The target is an SUI1 domain-containing protein from Heterotrichida.

Target sequence: MSFGNSIVDDLEETTNTTNYVHVRIQKRNKRKCLTLIEGMPTDIDLKKVLKYFKKAFSCNGTIVINPETEEKIIQLTGDNRKEVEKFLKEEYIVPENCVKVHGT

Starting minibinder: QEEEEEEEERRRRRIRELILLVFSRAILILMESDDEEEKALLRKARRMKAYLLRNGSLSEEVLRYAAFFIRFLRRQRRRQ

All structures and binding outcomes here are computational predictions, and none has been measured.

## Step 1: E32A

Q: What happens with E32A, in a loop of the binder?

A: The variant is predicted to bind more weakly than the start. Binder Glu32 lies against target Lys48 and forms salt bridges with Lys51 and Lys55. The variant cannot be placed reliably, but alanine probably gives up useful attraction to this positive patch. The start remains the working design.

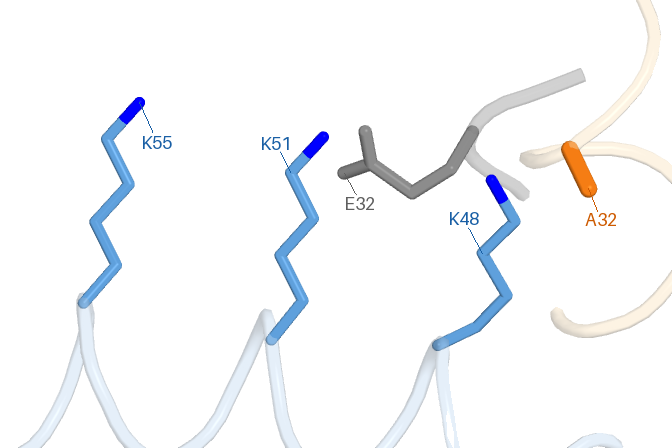
E32A beside target Lys48, Lys51 and Lys55, with the old side chain gray, the new one orange and target residues blue. Only one of the repeated predictions is pictured each time, with dashes for its possible hydrogen bonds; the text goes by what most predictions agree on, which may be fewer bonds.

## Step 2: L73E

Q: How does L73E, in the binder's third helix, fare?

A: Predicted binding weakens, so leucine stays. Binder Leu73 rests on target Thr14, and no dependable arrangement emerges with glutamate. A charged group may be costly where a nonpolar one covers the target.

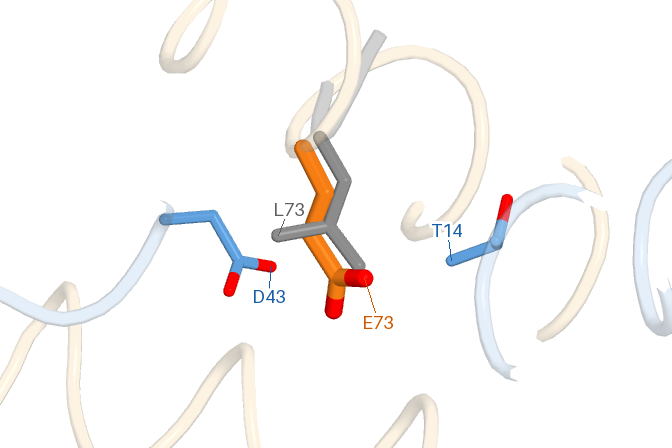
L73E near target Thr14 and Asp43.

## Step 3: R77H

Q: What about R77H, one turn further along?

A: This design is expected to bind more weakly and is dropped. Binder Arg77 both hydrogen-bonds to the backbone of target Thr14 and forms a salt bridge with Asp43. Histidine's placement is uncertain, but it seems unlikely to do both jobs.

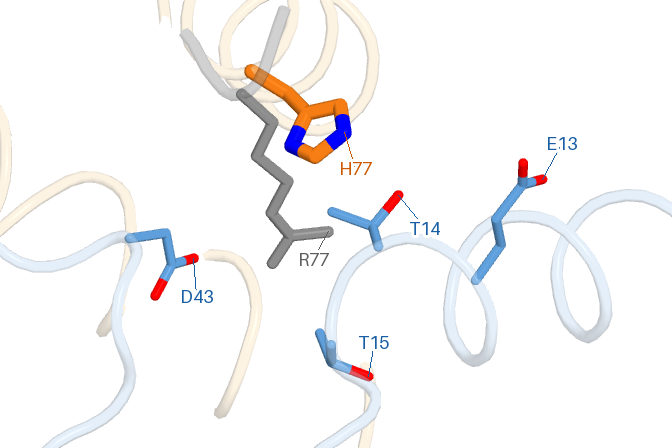
R77H with target Glu13, Thr14, Thr15 and Asp43.

## Step 4: L18Y

Q: What does L18Y do in the binder's first helix?

A: Much weaker binding is predicted, and leucine is retained. Binder Leu18 nestles against Leu11 and Thr15 on a target helix. The variant yields no trustworthy complex, perhaps because tyrosine's ring is too bulky for that space.

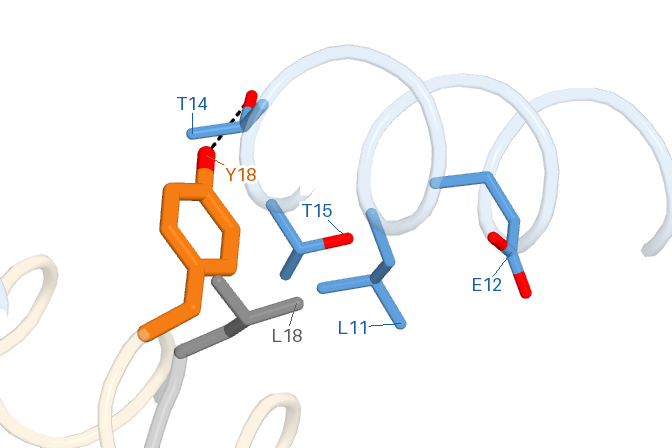
L18Y facing target Leu11, Glu12, Thr14 and Thr15.

## Step 5: E8T and V22A

Q: Suppose the first helix takes E8T and V22A together?

A: The pair is predicted to bind more weakly and is set aside. Binder Glu8 has no lasting contact, while Val22 only grazes target Leu11, Thr14 and Thr15. With no reliable model of the variant, these contacts do not explain the loss or show which replacement causes it.

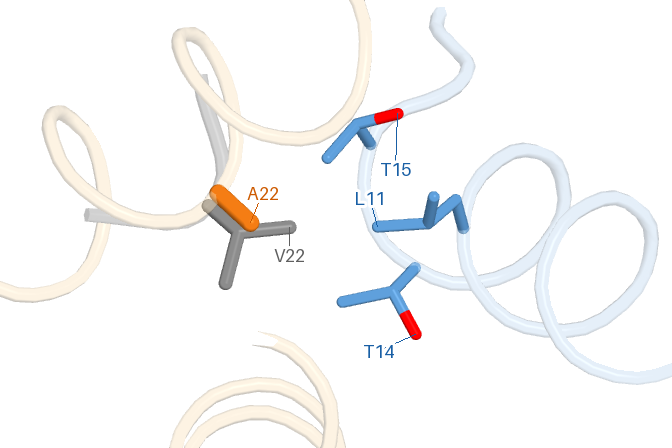
V22A near target Leu11, Thr14 and Thr15.

## Step 6: S24R

Q: How does the same helix respond to S24R?

A: Predicted binding falls sharply, so serine stays. Binder Ser24 sits against target Tyr92 and hydrogen-bonds to the backbone of Glu91 and Tyr92. Arginine's contacts cannot be established, but so close an approach probably calls for a small polar side chain.

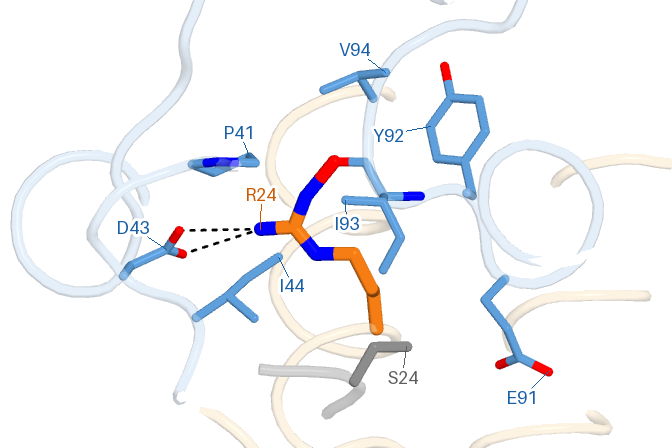
S24R with target residues including Glu91, Tyr92 and Ile93.

## Step 7: R77K

Q: What follows from R77K, which keeps the positive charge in the third helix?

A: The variant is modelled to bind more weakly, without a settled position on the target, and is discarded. Since neither lysine nor histidine matches binder Arg77, charge alone seems insufficient. Arginine's broad guanidinium group may be what lets it engage target Thr14 and Asp43 at once.

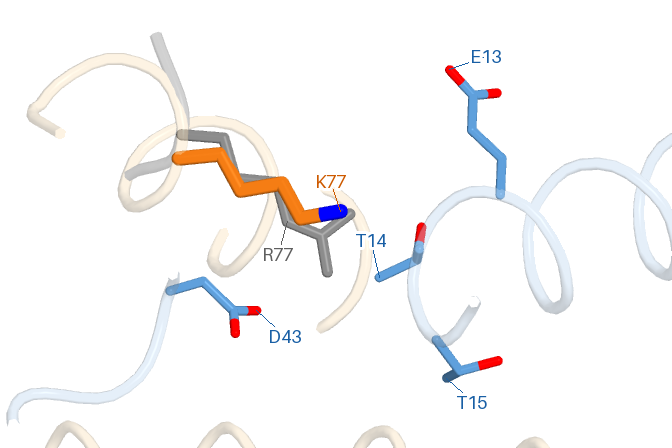
R77K with target Glu13, Thr14, Thr15 and Asp43.

## Step 8: L21I

Q: What comes of L21I, which moves a side-chain branch in the first helix?

A: This variant is predicted to bind far more tightly and becomes the working design. Like Leu21, binder Ile21 contacts target Thr15, Tyr92, Val94 and Pro95, though it gives up Ile93. Meanwhile binder Leu18 reaches target Glu12, and binder Arg25 gains hydrogen bonds to the backbone of target Thr14 and Thr15. Branching nearer the backbone may let the whole helix seat better.

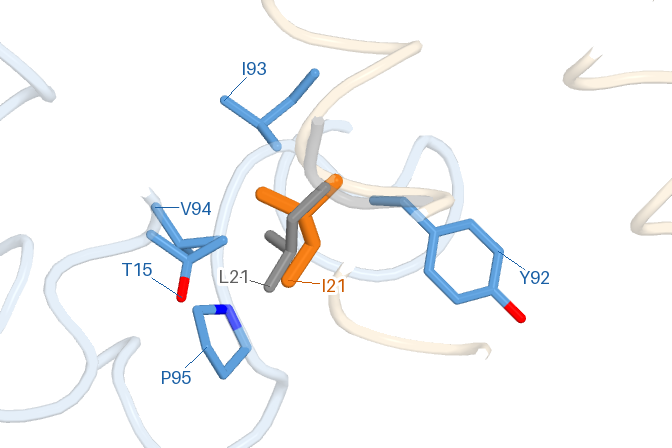
L21I among target Thr15, Tyr92, Ile93, Val94 and Pro95.

## Step 9: R25M

Q: With Ile21 in place, what does R25M do one turn away?

A: It is expected to make binding much weaker, so arginine remains. Binder Arg25 hydrogen-bonds to the backbone of target Thr14, Thr15 and Ile93, pairs with Asp43, and leans on Pro41 and Ile44. Methionine keeps only the Pro41 contact. Binder Leu28 and Ile29 also lose touch with target Phe87 and Ile44, respectively. Binder Ser24 regains a hydrogen bond to the backbone of target Tyr92, apparently too little to offset the lost polar network.

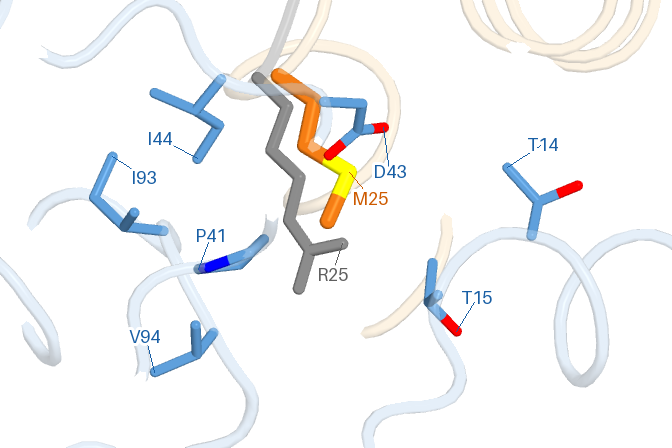
R25M with target residues including Thr14, Thr15, Pro41, Asp43 and Ile93.

## Step 10: I21H

Q: What if the first helix carries I21H?

A: The prediction is for far weaker binding, and Ile21 is kept. No convincing complex forms in the model. A flat, polar ring probably fits less well than isoleucine against the largely hydrophobic surface of target Tyr92, Val94 and Pro95.

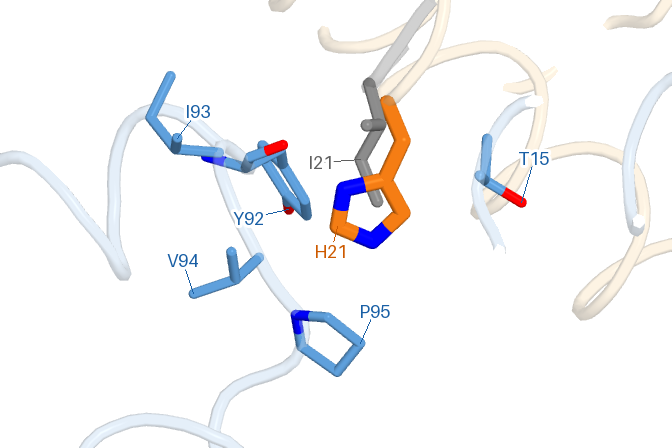
I21H among target Thr15, Tyr92, Ile93, Val94 and Pro95.

## Step 11: R11S and V22Y

Q: How do R11S and V22Y, both in the first helix, fare together?

A: The design is predicted to bind more weakly, and neither replacement is kept. Binder Arg11 brushes target Val8, whereas serine has no steady partner. Binder Tyr22 does more than valine, lying on target Leu11 and Thr14 and hydrogen-bonding to Thr14 and the Asp10 backbone. However, binder Arg14 loses its salt bridge to target Glu12, and binder Leu18 and Ile21 lose their packing on target Glu12 and Thr15, respectively. The new contacts may come at their neighbours' expense, though the two replacements cannot be judged separately.

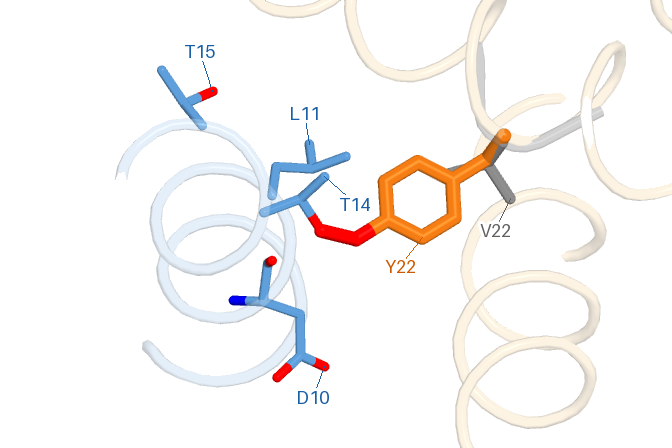
V22Y beside target Asp10, Leu11, Thr14 and Thr15.

## Step 12: I19T and Q76A

Q: What about I19T in the first helix with Q76A in the third?

A: Tighter binding is predicted, and both join L21I in the working design. Binder Thr19 only skims target Leu11, where isoleucine sits firmly, while binder Ala76 settles against target Asp43, which glutamine hardly meets. Binder Glu17 gains contact with target Pro95, and binder Ile70 with target Thr14. In exchange, binder Ile15 and Leu58 leave target Phe3, and binder Arg74 stops packing against target Asp10. Smaller side chains may allow a favorable shift, but neither replacement can be credited alone.

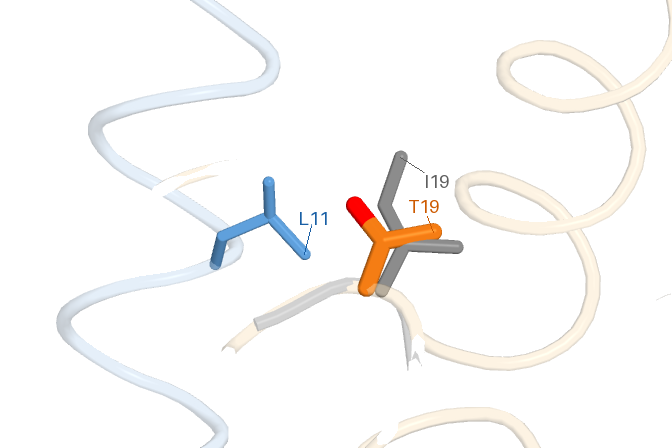
I19T next to target Leu11.

## Step 13: R25M and L28Y

Q: What happens when R25M is combined with L28Y, near the end of the first helix?

A: The combination is computed to bind much more weakly and is dropped. It removes binder Arg25's polar group and enlarges Leu28, which fits against target Ile44, Phe87 and Ile93. The new contacts are uncertain, and because R25M alone already causes a large predicted loss, tyrosine's share is unknown.

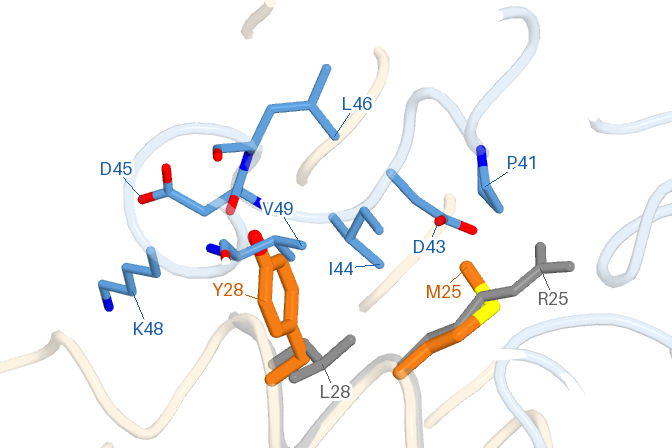
R25M and L28Y laid onto the earlier design's pose, near target residues including Pro41, Asp43, Ile44 and Val49.

## Step 14: E17D

Q: What is the effect of E17D, a shorter acid in the first helix?

A: Predicted binding is about the same, and the working design keeps glutamate. Binder Glu17 touches target Tyr92 and Pro95 and hydrogen-bonds to the Glu96 backbone. Aspartate retains only Tyr92, suggesting that the other contacts add little.

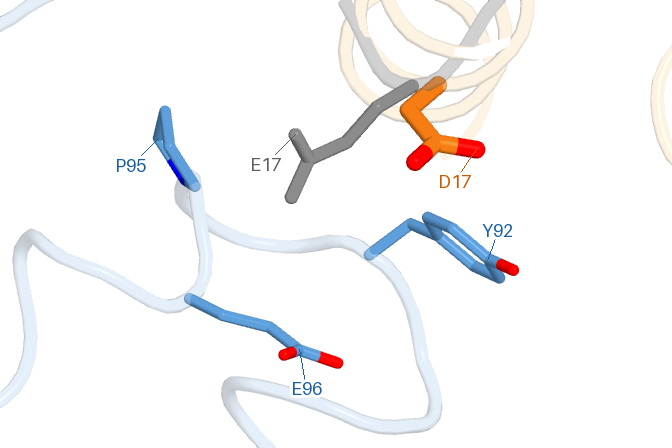
E17D with target Tyr92, Pro95 and Glu96.

## Step 15: A67W

Q: How does the third helix take to A67W?

A: The variant is expected to bind about as tightly and is not adopted. Binder Ala67 scarcely reaches target Ile7, while tryptophan spreads over Ser6, Ile7 and Asp10. Binder Ile70 trades target Thr14 for Ile7, and binder Arg74 again lies against target Asp10. There seems to be room for a ring here, but no net reward.

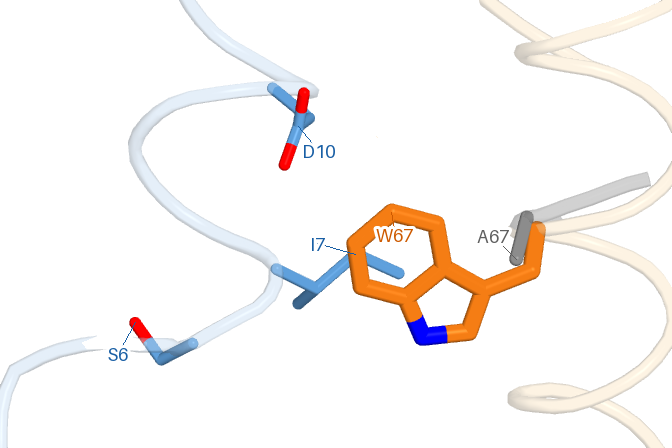
A67W against target Ser6, Ile7 and Asp10.

## Step 16: E32D and E60G

Q: What results from E32D in the loop with E60G in the third helix?

A: Predicted binding is essentially unchanged, so the working design stands. Binder Asp32 loses glutamate's salt bridge to target Lys51, and binder Gly60 loses glutamate's contact with target Phe3. Given E32A, a negative charge near the lysines may matter more than a particular bridge, although the background differs and the second replacement clouds the comparison.

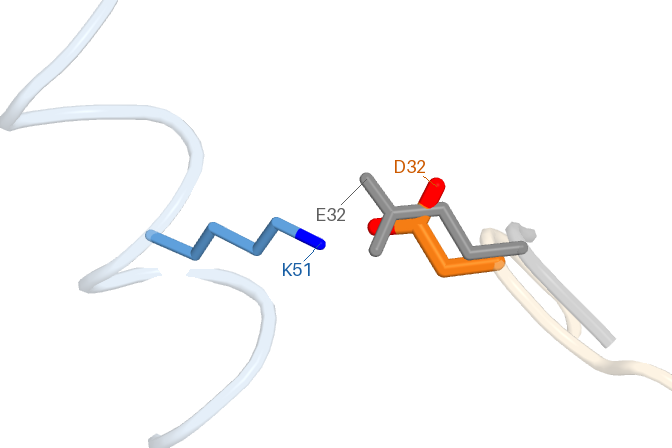
E32D near target Lys51.

## What the target wants

The best design carries I19T, L21I and Q76A. It is predicted to bind far more tightly than the start, with a confidently modelled interface.

Final sequence: QEEEEEEEERRRRRIRELTLIVFSRAILILMESDDEEEKALLRKARRMKAYLLRNGSLSEEVLRYAAFFIRFLRRARRRQ

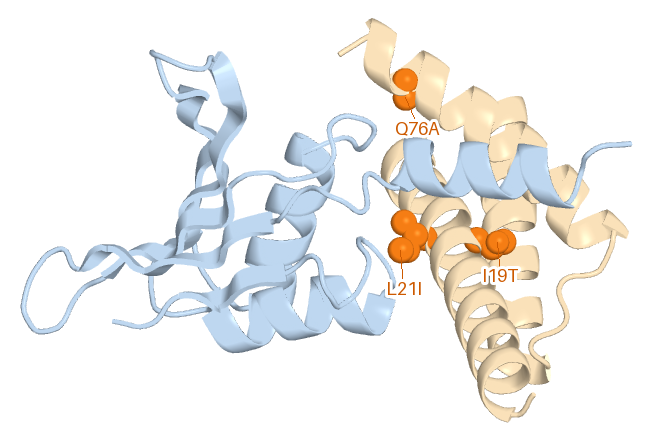
The final complex, with the target pale blue, the binder pale orange and the side chains from I19T, L21I and Q76A as orange spheres.

The predictions favor a binder whose first helix offers closely fitted aliphatic side chains: leucine at 18 against target Leu11 and Thr15, and isoleucine at 21 against target Tyr92, Val94 and Pro95. They favor a small hydrogen-bonding serine at 24, and arginines at 25 and 77 that link target Asp43 with the backbone around Thr14. Nonpolar Leu73 and an acid at binder position 32, facing the target's lysines, appear to support this core, while Thr19 and Ala76 are favored as a pair.

The predictions argue against tyrosine at binder position 18, histidine at 21, arginine at 24, glutamate at 73, alanine at 32, and giving up either Arg25 or Arg77. Added contacts, such as those of the rings at 22 and 67, are not in themselves a sign of tighter predicted binding.